Mutational analysis of a nanobody designed against a DUF982 protein

The target was a DUF982 domain-containing protein from Rhizobium.

Target sequence: MGSVINVGFSLIWETPVVIHKGDFCTRAIDGPREALRYLQRDFGRRSGQLYWSAVYSCMMALRYRSAPELARKYFIIACGSARIDVD

Starting nanobody, numbered sequentially along the chain: QVQLQESGGGLEQAGDSLRLSCAASGLTLNPFLMGWFRQAPGKEREFVAYIFNPDGTQYYTNSVKGRFTISRDNAKNTVYLQMNSLKPEDTAVYYCARDKPDFDSERPELPFYWGQGTQVTVSS

In silico complex, binder last:
């Protein structure tokens, strides 16, 4: 996991991304840190431009406090490309 | 091997404009992120602006919003930084960067390819 910045500000998204398996909600990803962990540990295909865009945007949010909602956008796009059902 | 060549730095007066260019060569996959960082003497390198593929989304650090514009020429593999309303605090070596997506998950630092840097000096 990359750098973590957690003092004096929030690294969580306004709305978490909820991952489903059928009718079952299996996970709520509430920010770039949990998103990056999911991308690196639980993603089946860890390749391709959309995957890496999600990884880099999450890492930029964590390392440089840049655009956490952009990281959310790219995380959702990466999940869609991997056919992972999200809210 | 990927190489990044910056150009366009120089000495300017406060309020003036300057345009930096960064040409990427060597090859491989299209970058997911290209951008600019800067480092003033005695300070850590800081993020300035970046642009993502595939949709061209841009992001800027707060101190340059409204004054700097990043753009990309896909045909030339070149990214630009247009710097308007320059201030003395913009004085730094400006580095071009692009993603380096071969990192190992057990080393989670985000690696970049870096250029050699170009000096921008803004006098009052």
């Amino acid at each position: 996991m990359g750098s973590v910045i957690n003092v004096g500000f929030s690294l969580i998204w306004e709305t978490p991304v909820v991952i489903h398996k059928g009718d079952f909600c299996t996970r709520a990803i509430d920010g770039p840190r949990e998103a990056l962990r999911y991308l690196q540990r639980d993603f089946g295909r860890r390749s391709g431009q959309l995957y890496w865009s999600a990884v880099y945007s999450c890492m930029m949010a964590l390392r440089y406090r840049s655009a956490p909602e952009l990281a959310r956008k790219y995380f959702i796009i990466a999940c869609g490309s991997a056919r992972i059902d999200v809210d | 091997q990927v190489q990044l060549q910056e150009s366009g730095g120089g000495l300017e007066q406060a309020g003036d404009s300057l345009r930096l260019s960064c040409a990427a060569s060597g090859l491989t996959l299209n970058p997911f992120l290209m951008g600019w960082f800067r480092q003033a003497p005695g300070k850590e390198r800081e993020f300035v602006a970046y642009i993502f593929n595939p949709d061209g989304t841009q992001y800027y650090t707060n101190s340059v919003k409204g004054r700097f514009t990043i753009s990309r020429d896909n045909a030339k593999n070149t990214v630009y930084l247009q710097m308007n309303s320059l201030k003395p605090e913009d004085t730094a070596v400006y580095y071009c960067a692009r993603d380096k997506p071969d990192f190992d998950s057990e080393r989670p630092e985000l690696p970049f390819y870096w250029g050699q840097g170009t000096q921008v000096t803004v006098s009052s």

All structures and effects on binding were a prediction model's presumably reasonable estimates, and none was measured.

1. The first design combined D99R and F103M in CDR3 and ranked far worse than the starting nanobody, which remained the template. Binder Asp99 had rested against target Tyr56, and binder Phe103 against target Trp52 and Met59. The mutant could not be placed reliably on the target, so its contacts offered no explanation.

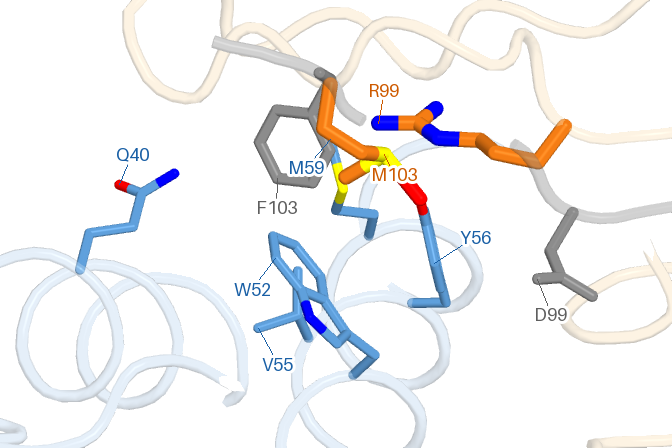
D99R and F103M near target Trp52, Tyr56 and Met59, with old side chains gray, new ones orange and target residues blue. These views use one predicted model apiece and draw its polar contacts as dashes; the text goes by what most predictions agree on, which may be fewer bonds.

2. Y59A in CDR2, together with D99I, was predicted to be neutral and was not kept. Binder Tyr59 had covered target Ser66 and Ala67, whereas alanine only grazed Ala67. Ile99 still met target Tyr56, although hydrogen bonds to that residue and to Ser66 disappeared. Neither original side chain appeared essential.

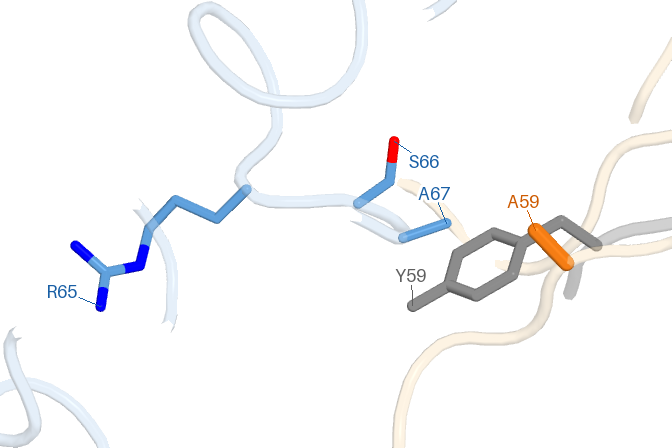
Y59A beside target Arg65, Ser66 and Ala67.

3. With P54L in CDR2, the design ranked far higher and became the template. Proline had scarcely reached target Ser53, but leucine packed against target Leu50 and Tyr74, probably burying a hydrophobic patch that the compact ring had left exposed. Binder Leu33 and Phe47 also gained contacts, and the Pro31 backbone formed a hydrogen bond to target Gln49.

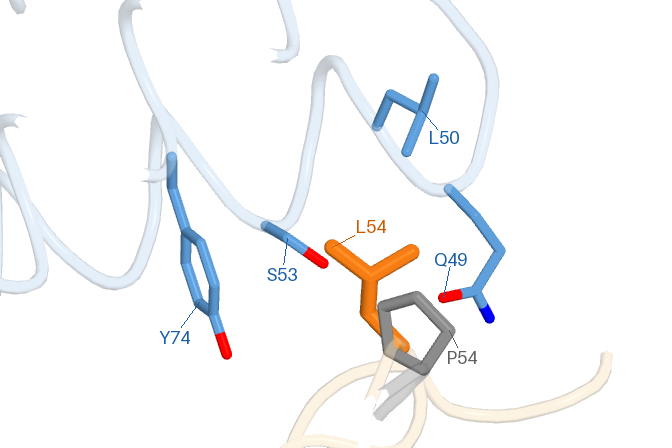
P54L among target Gln49, Leu50, Ser53 and Tyr74.

4. Pairing F32L in CDR1 with Y50D in CDR2 was predicted to be strongly deleterious. In the template, Phe32 lay against target Gln49 and Trp52, while Tyr50 packed against target Met60 and hydrogen-bonded to Ser66. No dependable complex emerged for the mutant. A carboxylate beside methionine may have been costly to bury, but neither mutation was tested alone.

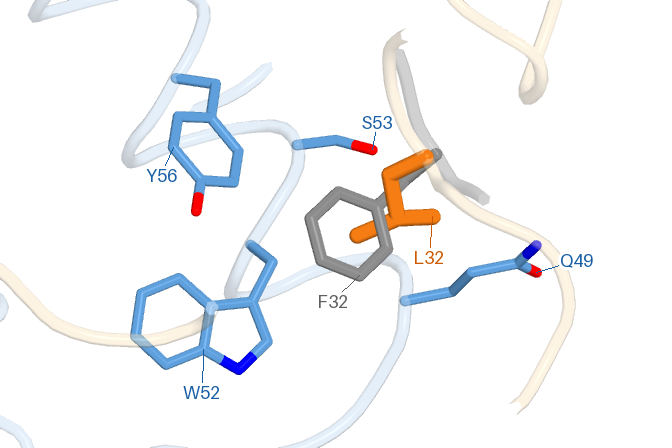
F32L near target Gln49, Trp52 and Tyr56.

5. The CDR3 mutation F112G ranked lower than the template. Glycine gave up the ring's packing against target Tyr56, and the salt bridge from binder Asp55 to target Lys73 was also lost. New CDR3 contacts with target Leu36 and Arg37 apparently did not compensate.

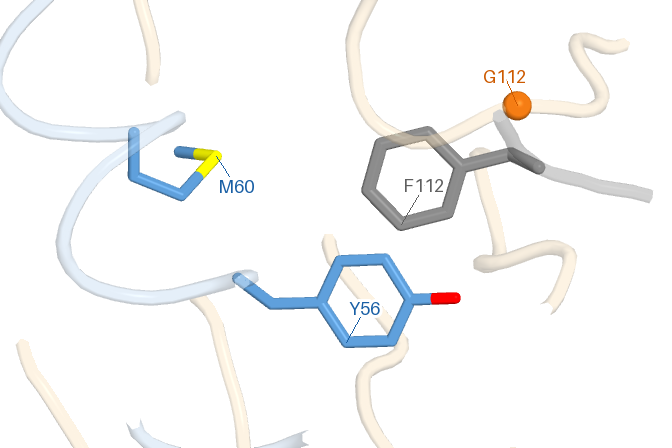
F112G beside target Tyr56 and Met60.

6. A design carrying L110Y and F112I in CDR3 ranked worse. Binder Leu110 had touched target Met59, Met60, Arg63 and Tyr64. The tyrosine instead faced a patch including target Trp52 and Tyr56 and hydrogen-bonded to Gln40, while residue 112 of the binder exchanged Tyr56 for Met59. Framework Phe47 lost target Met60 and Tyr64, suggesting that the rearranged loop disturbed neighbouring packing.

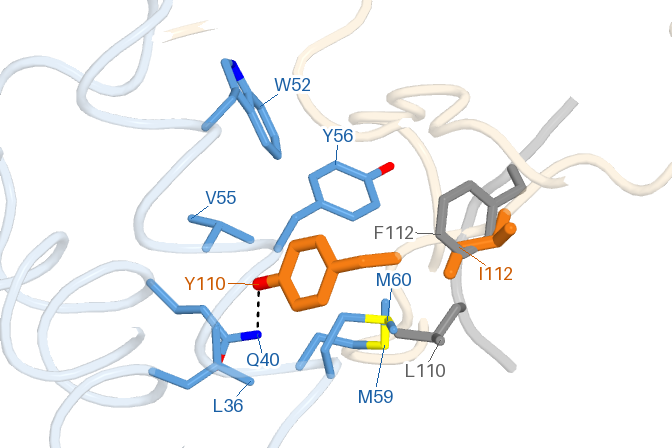
L110Y and F112I among target Gln40, Trp52, Tyr56 and Met59.

7. Y50T and T57I, both in CDR2, were jointly predicted to be deleterious. Ile57 retained target Leu70 and added Tyr74, but the short Thr50 hardly reached target Met60 and lacked the hydrogen bond to Ser66. Losing the tyrosine's reach was a plausible cause, though it was not isolated.

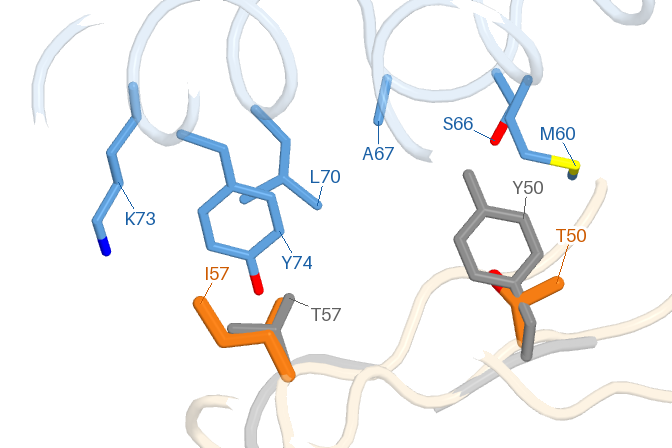
Y50T and T57I near target Met60, Ser66, Leu70 and Tyr74.

8. Introducing F103I and L110T into CDR3 left the ranking about level, and the template was retained. Ile103 only brushed target Trp52 and no longer met Met59, while Thr110 had no persistent partner. The packing of the original side chains therefore seemed dispensable in this template.

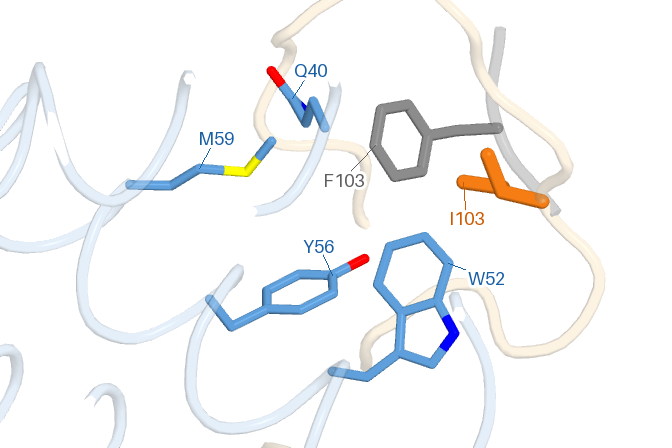
F103I near target Trp52, Tyr56 and Met59.

9. N53L in CDR2 ranked lower. Both asparagine and leucine made only marginal contact with target Gln49, so the contacts did not explain the result.

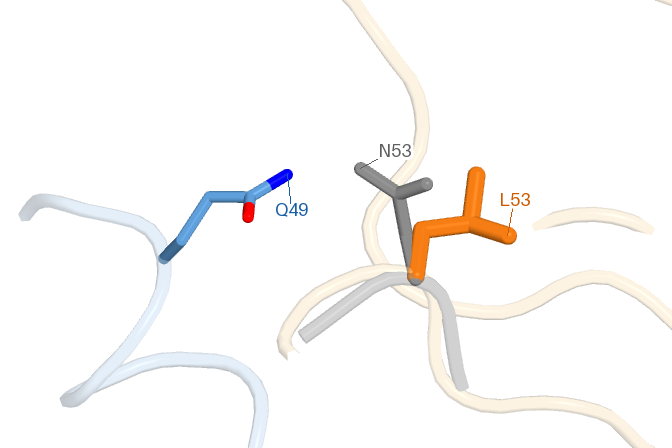
N53L beside target Gln49.

10. The neighbouring mutation F52I was predicted to be deleterious. Binder Phe52 had spanned target Ser53, Tyr56, Ser57, Leu70 and Tyr74, of which isoleucine kept only Tyr74. The broad, flat ring presumably bridged these helical segments in a way that a shorter, branched side chain could not.

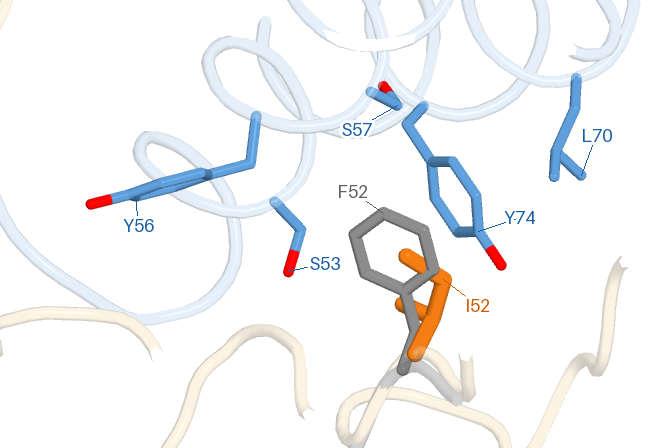
F52I among target Ser53, Tyr56, Ser57, Leu70 and Tyr74.

11. With L33K in CDR1, the design ranked far worse. Leucine had been seated against target Tyr56 and Met60, and the lysine variant yielded no trustworthy binding orientation. This largely nonpolar site probably could not offset the cost of stripping water from a charged amine.

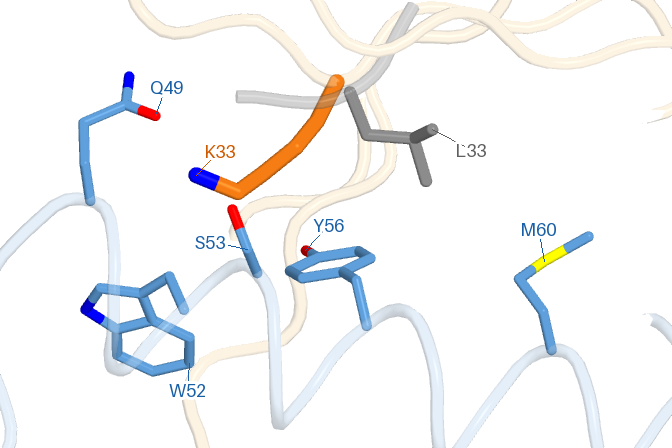
L33K, laid onto the template's pose, near target Tyr56 and Met60.

12. The combination of F32L and F52H ranked far lower. Leu32 preserved packing with target Gln49 and Trp52, whereas His52, like isoleucine before it, held only target Tyr74. Binder Tyr50 also parted from target Ser66. These changes pointed towards the smaller, more polar ring at position 52, although a contribution from F32L could not be excluded.

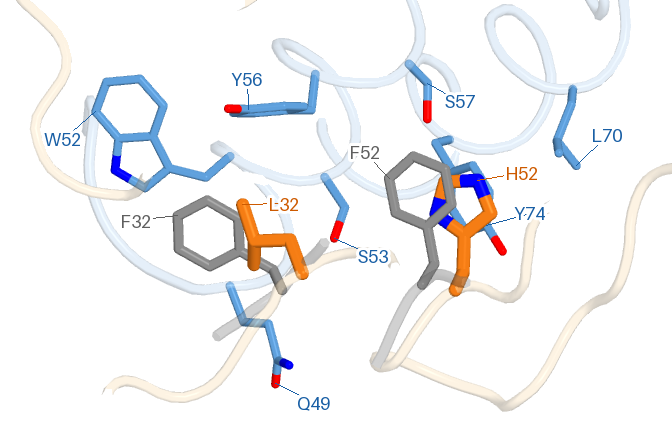
F32L and F52H near target Gln49, Trp52, Tyr56 and Tyr74.

13. N30D in CDR1 and D99P in CDR3 were together predicted to be beneficial, and both entered the template. Asp30 lost the asparagine's faint contact with target Gln49, while Pro99 stayed against target Tyr56. Binder Leu54 gained target Gln49 and binder Phe103 gained target Leu36 and Leu39, although framework Phe47 shed contacts. Proline may have stiffened CDR3 in a useful shape, but the effects of the mutations could not be separated.

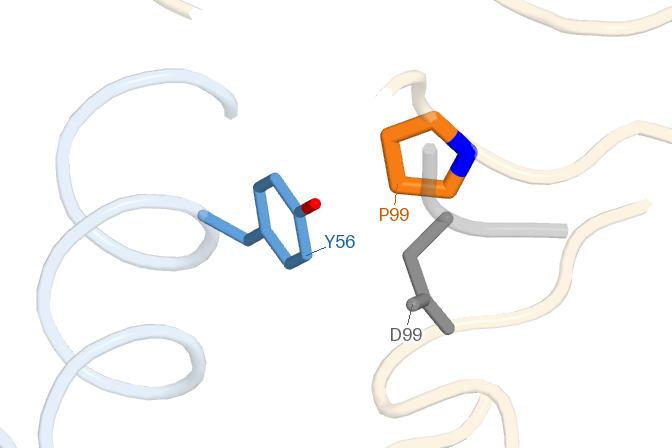
D99P beside target Tyr56.

14. Adding F32P in CDR1 and P108L in CDR3 gave a design that ranked higher and replaced the template. Pro32 kept target Gln49, Trp52 and Tyr56 but not Gly48, and Leu108 kept target Met59 but not Leu62. The binder's Asp30 backbone now hydrogen-bonded to target Gln49, and Phe47 recovered target Met60. Since neither mutated residue gained a partner, the benefit may have come from loop geometry.

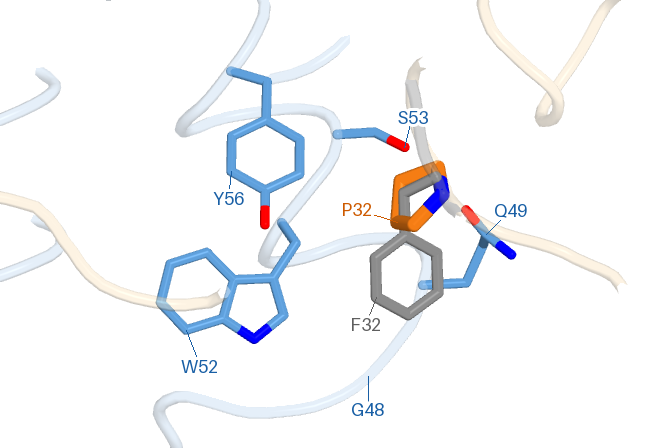
F32P near target Gly48, Gln49, Trp52 and Tyr56.

15. P101V in CDR3 was predicted to be strongly deleterious. Valine still lay against target Trp52, as proline had, but the surrounding contacts shifted. Despite some gains, binder Pro32 lost target Gln49, binder Leu33 lost target Met60, and the Phe103 backbone lost its hydrogen bond to target Gln40. Proline's constraint on the backbone probably mattered more than its direct contact.

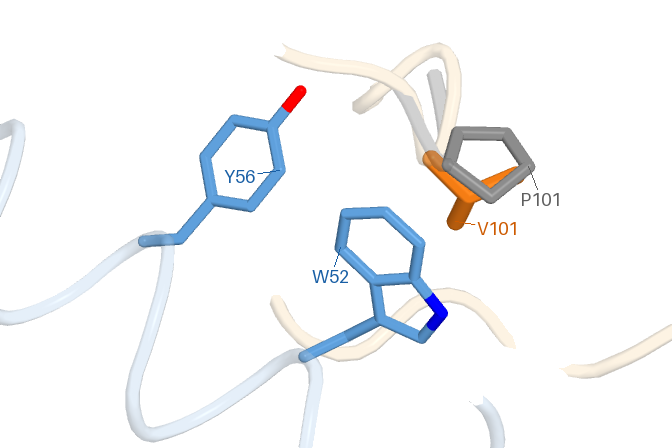
P101V beside target Trp52 and Tyr56.

16. The CDR1 mutation P31N ranked about the same as the template and was not adopted. Proline had only skimmed target Gln49, and asparagine made no lasting contact, consistent with a peripheral position. Binder Asn53 replaced Asp30 as a hydrogen-bond partner of Gln49, and binder Glu106 lost its salt bridge to target Arg33.

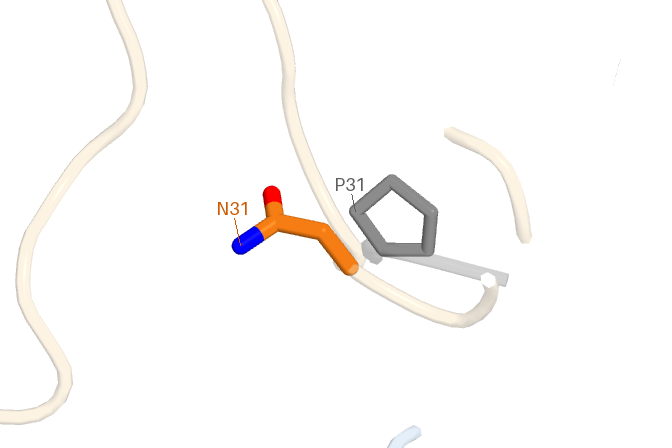
P31N, with no target residue close enough to be drawn.

Design 14 was the best overall. It carried N30D, F32P, P54L, D99P and P108L, ranked far better than the starting nanobody, and had a confidently predicted interface.

Final sequence: QVQLQESGGGLEQAGDSLRLSCAASGLTLDPPLMGWFRQAPGKEREFVAYIFNLDGTQYYTNSVKGRFTISRDNAKNTVYLQMNSLKPEDTAVYYCARPKPDFDSERLELPFYWGQGTQVTVSS

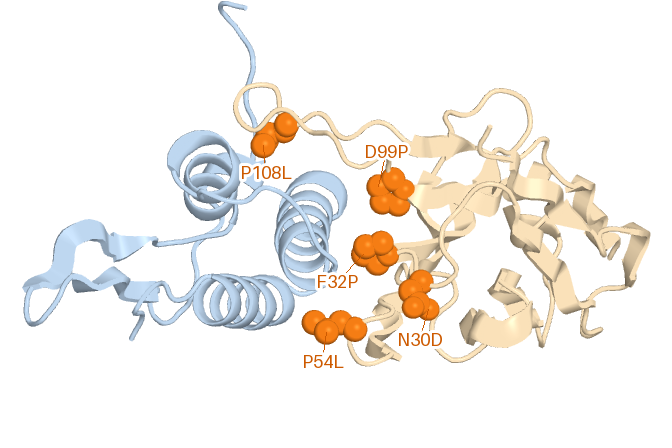
The final complex, with the target pale blue, the binder pale orange and side chains that differ from the start as orange spheres.

Overall, the predictions favoured a binder that covered the target's helical surface around Trp52, Tyr56, Met60 and Tyr74 with nonpolar side chains. Single mutations supported leucine at binder positions 33 and 54 and phenylalanine at 52 and 112, while paired mutations suggested keeping Tyr50 for its reach to target Met60 and Ser66. Proline was favoured at binder position 101 and, with less certain individual credit, at 32 and 99. Around this core, the final model paired binder Asp55 with target Lys73, and binder Glu106 with target Arg33, Arg37 and Arg41, although neither acidic residue was varied.

Binder positions 31, 59, 103 and 110 tolerated some substitutions. The predictions argued against lysine at 33, smaller side chains at 50, 52 or 112, leucine at 53 and valine at 101. Added contacts alone did not ensure a higher rank, and the largest predicted gain came from extending a hydrophobic side chain onto target Leu50 and Tyr74 while leaving the existing interface intact.